The surface this antibody covers has two parts: a stretch of strand bearing tyrosines and an exposed backbone, and a helical face where a phenylalanine sits among acidic side chains and a lysine. It belongs to a DUF7718 family protein from Halorussus, and our sequence may be just one domain of it. Every structure and binding outcome here is computed, and none is measured.

Here is the target: MPTFNYRYGVGSYRAKEYQIGVRAEPEVYDRESFAVVLFYTRSNGEYVEVAKIDDSEHEEGTVHFDRYYRADGANRKDFDVDVDSLFEAEDLVKDNWRRYARLYEENHEGQD

And here is the starting antibody Fv: VH: EVQLVESGGGLVQPGGSLRLSCAASGFSISKFNLTWVRQAPGKGLEWVSVIKRKGSTNYADSVKGRFTISRHNSKNTLFLQMNSLRAEDTAVYYCARSFAVSRMDVWGQGTTVTVSS VL: DIQMTQSPSSLSASVGDRVTITCRASQSIGELLNWYQQKPGKAPKLLIFAASTLETGAPSRFSGSGSGTDFTLTISSLQPEDFATYYCQQGYDDSSLTFGQGTKLEIK

Predicted complex (target, then binder):
Amino acid sequence: MPTFNYRYGVGSYRAKEYQIGVRAEPEVYDRESFAVVLFYTRSNGEYVEVAKIDDSEHEEGTVHFDRYYRADGANRKDFDVDVDSLFEAEDLVKDNWRRYARLYEENHEGQD
Amino acid sequence: EVQLVESGGGLVQPGGSLRLSCAASGFSISKFNLTWVRQAPGKGLEWVSVIKRKGSTNYADSVKGRFTISRHNSKNTLFLQMNSLRAEDTAVYYCARSFAVSRMDVWGQGTTVTVSS
Amino acid sequence: DIQMTQSPSSLSASVGDRVTITCRASQSIGELLNWYQQKPGKAPKLLIFAASTLETGAPSRFSGSGSGTDFTLTISSLQPEDFATYYCQQGYDDSSLTFGQGTKLEIK
Repeated sequence: MPTFNYRYGVGSYRAKEYQIGVRAEPEVYDRESFAVVLFYTRSNGEYVEVAKIDDSEHEEGTVHFDRYYRADGANRKDFDVDVDSLFEAEDLVKDNWRRYARLYEENHEGQD
Repeated sequence: EVQLVESGGGLVQPGGSLRLSCAASGFSISKFNLTWVRQAPGKGLEWVSVIKRKGSTNYADSVKGRFTISRHNSKNTLFLQMNSLRAEDTAVYYCARSFAVSRMDVWGQGTTVTVSS
Repeated sequence: DIQMTQSPSSLSASVGDRVTITCRASQSIGELLNWYQQKPGKAPKLLIFAASTLETGAPSRFSGSGSGTDFTLTISSLQPEDFATYYCQQGYDDSSLTFGQGTKLEIK
């Protein structure tokens, strides 16, 4: 599990406890980079990322959304995200966490 | 350096109107949700209204239809238009910026509204 | 609306005491709960957000815990400057930002 500046539980879906983690370097209020991650931990300790927005540089752009809840999401980065800041990214993930959890379960059911 | 300053409070008769202003400095209000919270004398905090970054608004049931939240991004200022005021609207009115988990990390000092006949 | 109920409504404690204040939500809100301190004549000040994350600049003697419906604010060793009223506020529904009724902490 990566190190977060802070993390918090958003709720439970199908017996899994979903959390949002926020990373900002060097810190939240004076940052050069950020990531916002929706995740849960399996009973065996395995860390599972369901969705992530971060601003690491890529050929297509800087801010991108990793939609791991899609069936092909581990191999795809979307650069059409309309967020300009960490706080916008955190709100987007928080507002949609249950939908992302549901889609992840539907698209990855039986792969465990 | 980040600051919010309310103004426009005062004494008004029931049925009257008042417009509160909240001037921000040290940050752009366009990047945050903005919130009004009030506190009647000797009472607790009561949320009044929020205007979100994308422009949607929500109101407490006690003020719906009477109060209108708005903002002017180029003036970096939040407003609360209060119409059809009632005695129970008497309070100190705070503005605050808010964002993820609706945490309010910066508050103004408050402006007092007194509604009495 | 999500109703927030604080307990107790008031308490008195001595400097150095461990103090505990609780907050209960009318439905599960995950860890989406914030705590504020308000001193007489002053605006509220954010202490803790997301149940347990201490806000920048808040004293380390403050801590928060809980998830779902039951939450606790703890002061590990009460200081004279901690005389204030404390409020919880749910962050689950950002279209209705309800507060608890407050807990007044008086220093003996």

Numbering is sequential along each chain, with no antibody scheme applied. Antibody residues are marked heavy-chain or light-chain, and their contact partners are the target's. We compare each variant with the running best, initially the starting design.

We begin with light-chain Glu31Thr, in CDR-L1, and the predicted verdict is reduced affinity. Glutamate lies against target Tyr8 and Gly9. Threonine still hydrogen-bonds to the Gly9 backbone, but loses the packing and the backbone-to-backbone bond. Light-chain Tyr92 also lets go of target Lys94, and new contacts with Asp84 and Tyr29 apparently do not compensate.

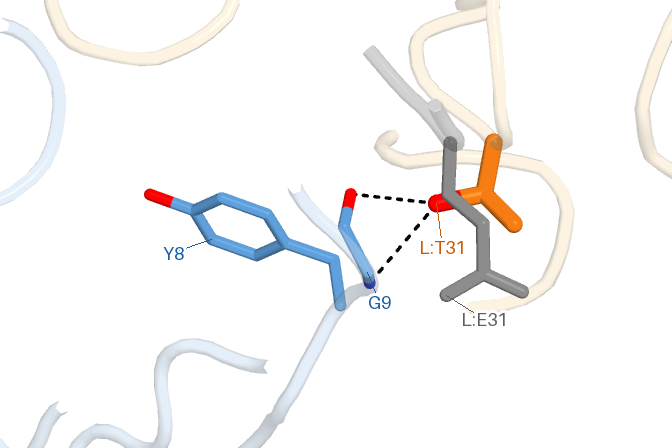
Light-chain Glu31Thr beside target Tyr8 and Gly9, with the old side chain gray, the new one orange and the target blue. Only one of the repeated predictions is pictured each time, with dashes for its possible hydrogen bonds; the discussion ignores those that don't recur across predictions.

If we introduce light-chain Asp94Thr, in CDR-L3, we expect steady binding. The aspartate sits near the like charge of target Asp95, while threonine only grazes Lys94. Removing that apparent repulsion brings no clear benefit.

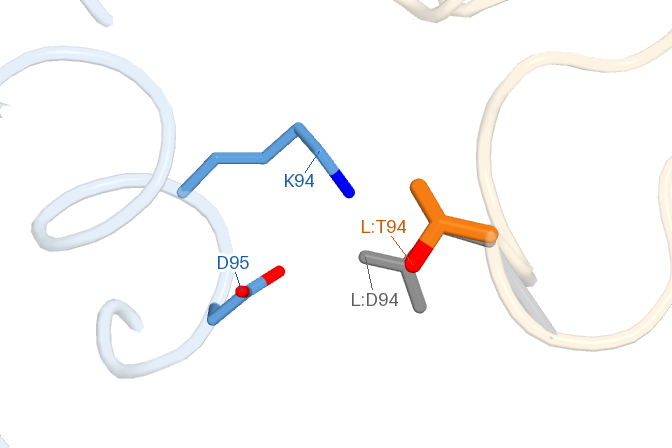
Light-chain Asp94Thr near target Lys94 and Asp95.

Taken together, heavy-chain Asn33His + Arg53Met + Lys54Phe and light-chain Phe49Asp are predicted to disfavor binding strongly. No reliable pose emerges. In CDR-H2, the arginine had formed salt bridges with target Glu88 and Asp91, and the lysine with Asp82. Hydrophobic side chains plausibly suit that acidic patch poorly, but the ring against target Tyr6 goes too, so we cannot separate the causes.

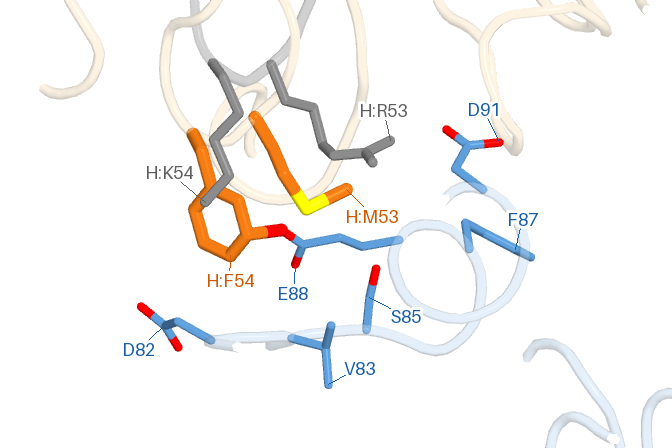
Heavy-chain Arg53Met + Lys54Phe with target Asp82, Phe87, Glu88 and Asp91.

For heavy-chain Phe32Asp + Arg53Ser and light-chain Ala50Ile + Tyr92His, the prediction reads lower affinity. Aspartate hardly reaches target Phe87, where the ring had packed. Serine hydrogen-bonds to Glu88 but cannot make salt bridges, and histidine loses the backbone bond to Lys94. Isoleucine adds Tyr6 to the existing Tyr8 contact, seemingly too little to offset these losses.

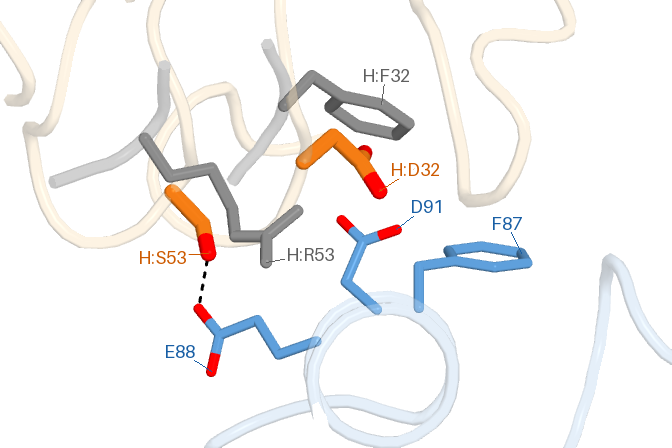
Heavy-chain Arg53Ser + Phe32Asp with target Phe87, Glu88 and Asp91.

With light-chain Phe49Tyr, a framework replacement, modelled binding holds steady. Either ring rests on target Tyr6, so the hydroxyl seems tolerated. A new hydrogen bond from light-chain Glu55 to target Tyr29 makes no evident difference.

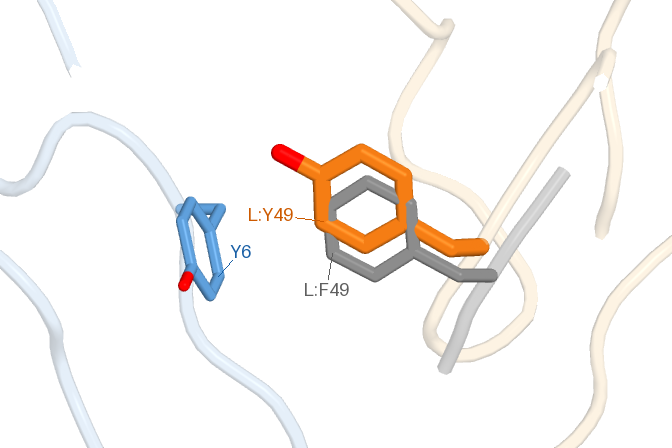
Light-chain Phe49Tyr beside target Tyr6.

On its own, light-chain Glu31Ala appears in the model to disfavor binding. Alanine only brushes target Gly9, giving up glutamate's packing and hydrogen bonds along the strand. The links from heavy-chain Arg53 to Asp91 and light-chain Tyr92 to Lys94 also go, despite gains at Asp84 and Tyr29. As with threonine, a looser hold on the strand may be the cost.

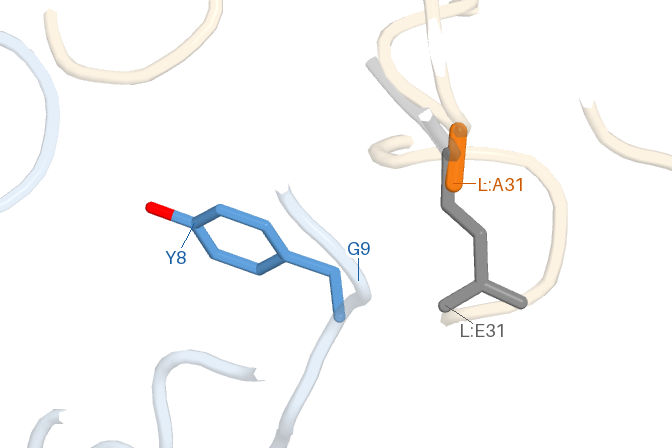
Light-chain Glu31Ala beside target Tyr8 and Gly9.

The computed verdict on light-chain Phe49Ile is reduced affinity. Isoleucine makes no lasting contact with the target, so the packing on Tyr6 disappears, even as heavy-chain Lys31 finds target Asp84. The shorter, branched side chain probably lacks the reach.

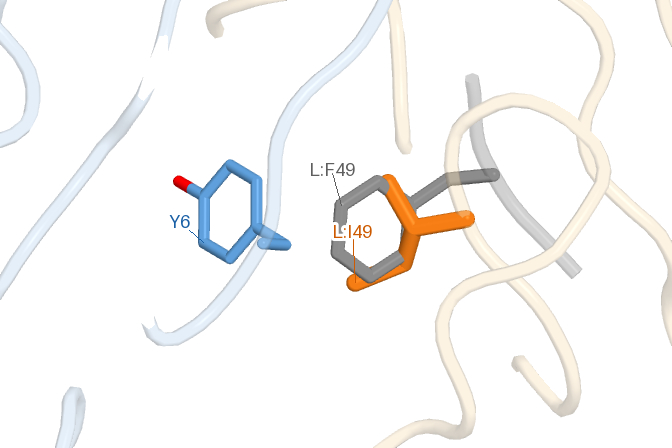
Light-chain Phe49Ile near target Tyr6.

If we put in light-chain Phe49Met, predicted binding stays about level. Methionine lies against target Tyr6 as phenylalanine does. This suggests that the position needs nonpolar reach, and that a ring is optional.

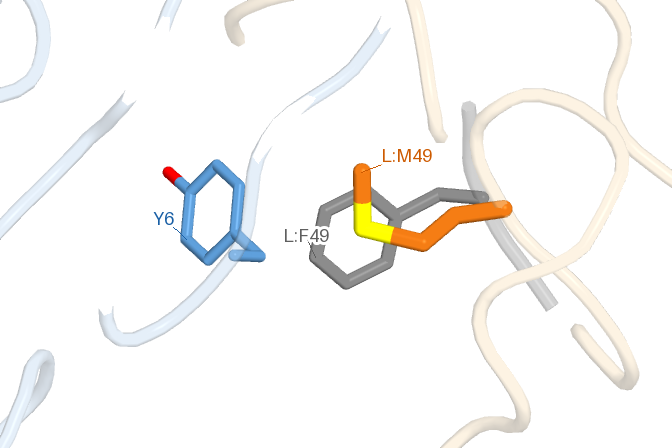
Light-chain Phe49Met beside target Tyr6.

As a set, heavy-chain Arg103Thr and light-chain Gly30Asp + Leu32Phe + Gly91Leu look strongly unfavorable to binding in the model. No pose is trustworthy. The original arginine hydrogen-bonds to target Tyr6, the leucine packs against Tyr8, and the light-chain Gly91 backbone bonds to Lys94. Enlarging both glycines and the leucine could crowd the interface, though that is conjecture.

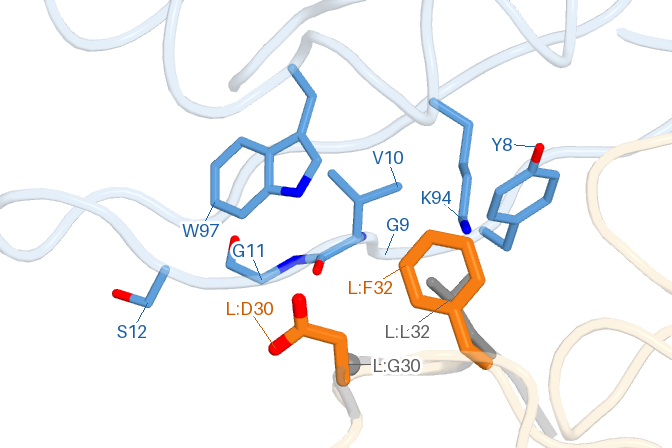
Light-chain Leu32Phe + Gly30Asp, laid onto the earlier design's pose, near target Tyr8, Gly9, Val10 and Lys94.

For heavy-chain Lys31Glu + Ala100Pro and light-chain Glu31Thr + Leu32Met, the prediction is enhanced affinity, and this becomes the running best. In CDR-H3, proline trades alanine's backbone bond to target Asp91 for packing that extends from Glu90 to Phe87 and Asp91. Methionine reaches beyond Tyr8 to Val10 and Lys94. The new glutamate only skims Phe87, and heavy-chain Arg103 loses its bond to Tyr6.

Notice that threonine, unfavorable alone, now keeps the backbone pairing and packing with target Gly9. Its surroundings seem to matter, and we cannot credit any single replacement.

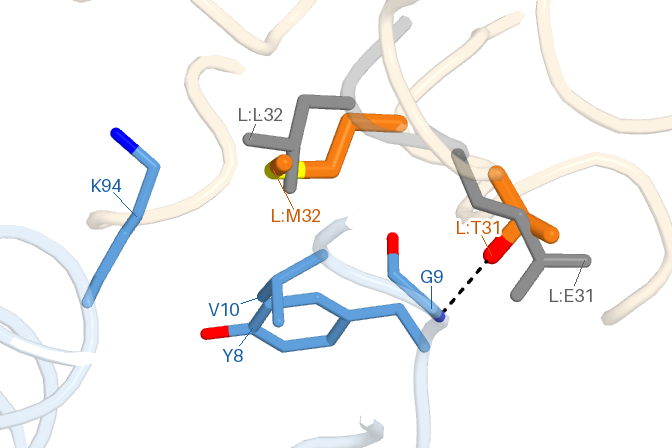
Light-chain Leu32Met + Glu31Thr with target Tyr8, Gly9, Val10 and Lys94.

If we add heavy-chain Val101Ile, in CDR-H3, we expect tighter binding, and we carry it forward. Valine packs against target Tyr8, whereas isoleucine also reaches Lys94, probably filling space between strand and helix. Heavy-chain Pro100 picks up Tyr6. The gain comes even though heavy-chain Phe32 leaves Phe87 and heavy-chain Arg53 loses its bonds to Asp91 and the Phe87 backbone.

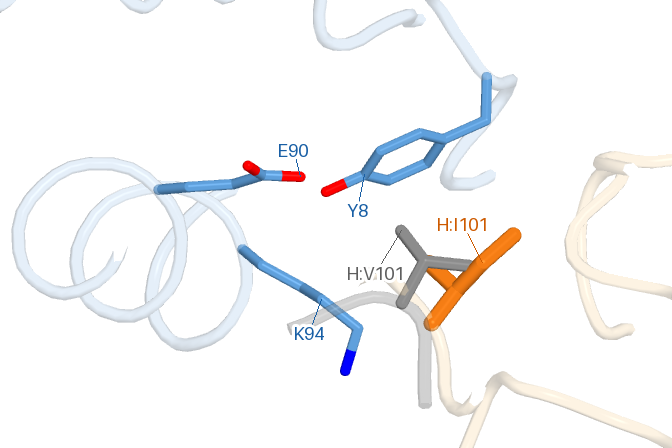
Heavy-chain Val101Ile with target Tyr8, Glu90 and Lys94.

Taken together, heavy-chain Phe32Tyr + Phe99Tyr and light-chain Phe49Tyr + Ala50Leu are predicted to disfavor binding sharply. The complex has no dependable pose. The replaced residues had packed against target Tyr29, Phe87, Glu90, Tyr6 and Tyr8, and every replacement adds bulk. Light-chain Phe49Tyr was neutral earlier, so suspicion leans toward the others or their combination.

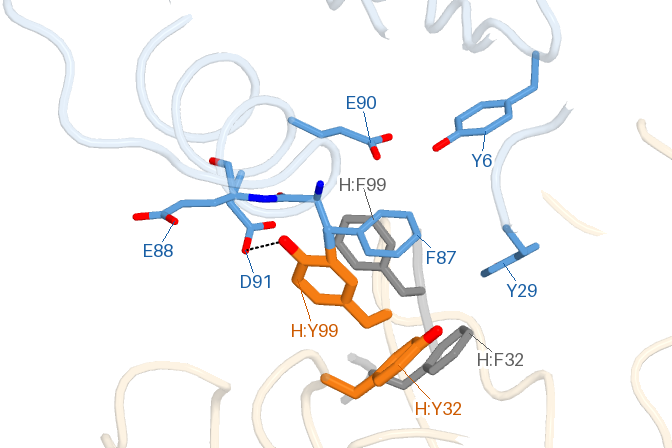
Heavy-chain Phe99Tyr + Phe32Tyr with target Tyr29, Phe87 and Glu90.

Heavy-chain Glu31Asp, in CDR-H1, comes out affinity-neutral in the model. Aspartate rests on target Phe87, which glutamate only grazed, and heavy-chain Pro100 gains Tyr8. These added contacts bring no clear advantage, so we keep glutamate.

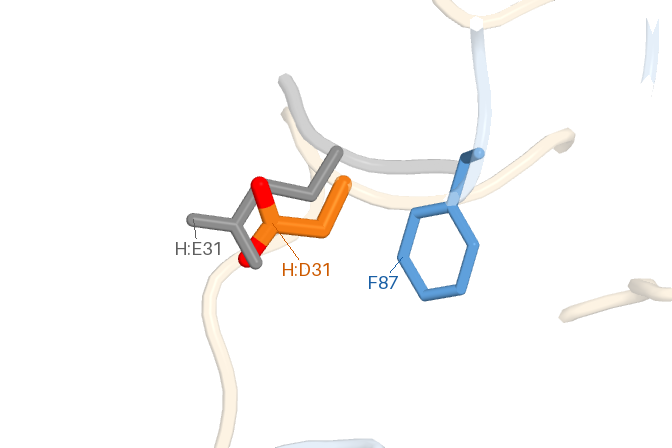
Heavy-chain Glu31Asp beside target Phe87.

If we introduce heavy-chain Arg53Glu + Ile101Thr + Asp105Tyr and light-chain Tyr92Asp, we expect much looser binding. Again the pose is unreliable. Glutamate brings a negative charge where arginine had paired with target Glu88, and threonine puts a smaller, polar group where isoleucine met Tyr8 and Lys94. Either could hurt, but neither is isolated here.

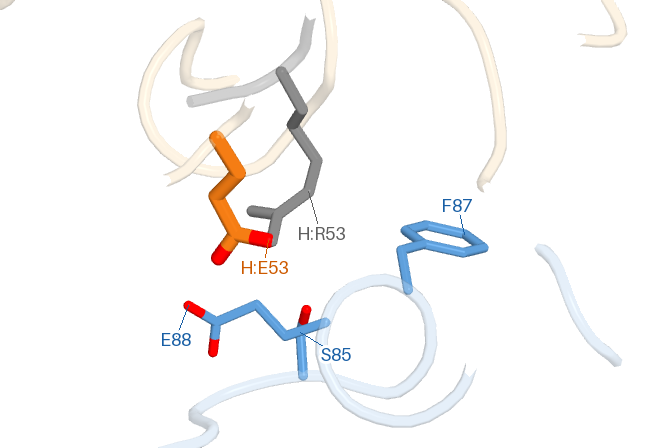
Heavy-chain Arg53Glu near target Ser85, Phe87 and Glu88.

In combination, heavy-chain Phe32Trp + Phe99His + Asp105Tyr and light-chain Ala50Pro appear to disfavor modelled binding. The pose moves. Tryptophan meets target Phe87 where phenylalanine met Tyr29, histidine trades Glu90 for Tyr29, tyrosine also settles on Tyr29, and proline keeps Tyr8. Heavy-chain Arg53 switches its salt bridge from Glu88 to Asp91. With so much packing retained, the contacts offer no clear explanation.

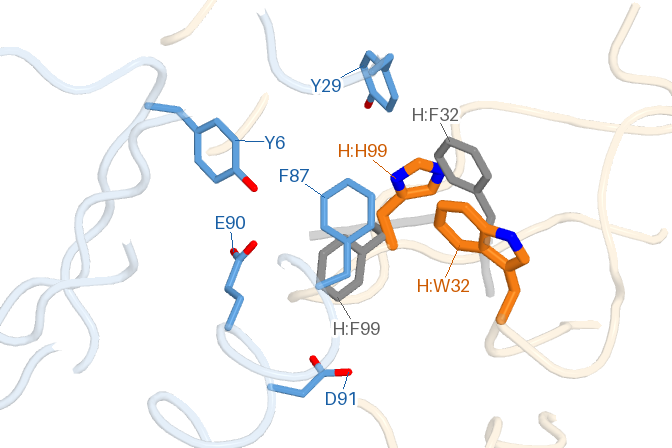
Heavy-chain Phe99His + Phe32Trp with target Tyr29, Phe87 and Glu90.

The computed verdict on heavy-chain Phe99Leu, in CDR-H3, is enhanced affinity, making it the running best. Leucine keeps target Phe87 and exchanges Glu90 for Tyr29. Heavy-chain Phe32 moves from Tyr29 back to Phe87, and heavy-chain Pro100 leaves Tyr6 for Phe87 and Glu90. A smaller nonpolar side chain may let these neighbors settle around Phe87. Histidine had the same partners in an unfavorable combination, so those contacts alone guarantee nothing.

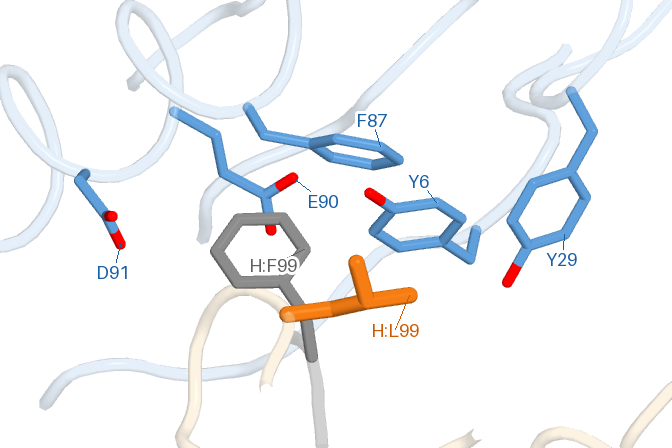
Heavy-chain Phe99Leu with target Tyr29, Phe87 and Glu90.

With heavy-chain Ser28Thr, in CDR-H1, we expect steady binding. Neither side chain holds a contact with the target. The salt bridge from heavy-chain Lys54 to target Glu88 drops out without evident cost.

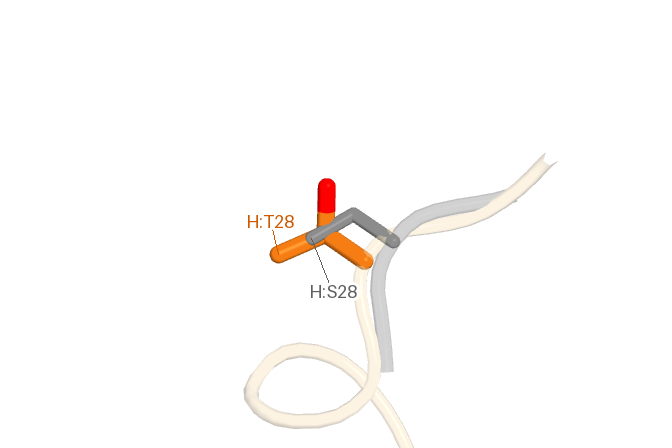
Heavy-chain Ser28Thr, with no target residue close enough to draw.

Taken on its own, light-chain Gly30Ser, in CDR-L1, appears binding-neutral in the model. Serine packs against target Gly9 and Val10, where glycine hardly made contact. Light-chain Asp94 gains a salt bridge to target Lys94, and light-chain Glu55 a bond to Tyr29. But light-chain Thr31 loses its backbone pairing with Gly9, and light-chain Tyr92 its bond to Lys94, so the changes may cancel.

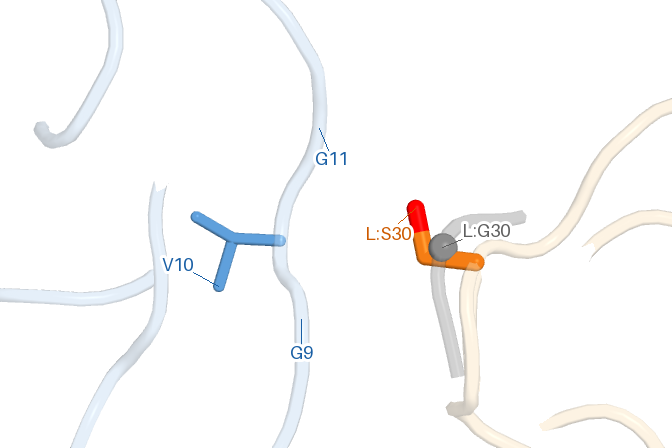
Light-chain Gly30Ser beside target Gly9, Val10 and Gly11.

The best design overall therefore carries heavy-chain Lys31Glu + Phe99Leu + Ala100Pro + Val101Ile and light-chain Glu31Thr + Leu32Met. It is predicted to bind far better than the start, with a confidently modelled interface.

Here is its sequence: VH: EVQLVESGGGLVQPGGSLRLSCAASGFSISEFNLTWVRQAPGKGLEWVSVIKRKGSTNYADSVKGRFTISRHNSKNTLFLQMNSLRAEDTAVYYCARSLPISRMDVWGQGTTVTVSS VL: DIQMTQSPSSLSASVGDRVTITCRASQSIGTMLNWYQQKPGKAPKLLIFAASTLETGAPSRFSGSGSGTDFTLTISSLQPEDFATYYCQQGYDDSSLTFGQGTKLEIK

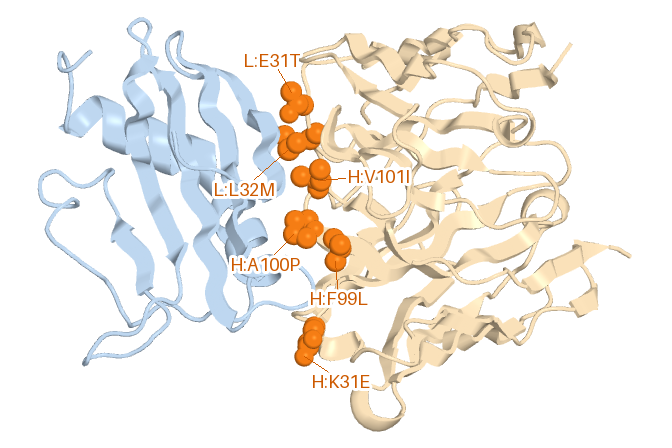
The final complex, with the target pale blue, the antibody pale orange and side chains that differ from the start as orange spheres.

So what does this target want? The predictions favor a closely fitted, nonpolar CDR-H3: heavy-chain Leu99 and Pro100 around target Phe87, joined by heavy-chain Phe32, with heavy-chain Ile101 spanning Tyr8 and Lys94. The leucine and isoleucine have the clearest support, since each helps as a single replacement.

Along the strand, the predictions favor backbone pairing between light-chain position 31 and target Gly9, and a side chain at light-chain 49 that reaches Tyr6, whether phenylalanine, tyrosine or methionine. The best design also sets flexible light-chain Met32 and small light-chain Ala50 against Tyr8, and keeps positive heavy-chain Arg53 and Lys54 facing Asp82, Glu88 and Asp91.

They argue against isoleucine at light-chain 49, and against shortening light-chain Glu31 alone in the starting design. Less certainly, because the evidence comes from combinations, they discourage removing the positive charges from CDR-H2 or enlarging several contact residues at once.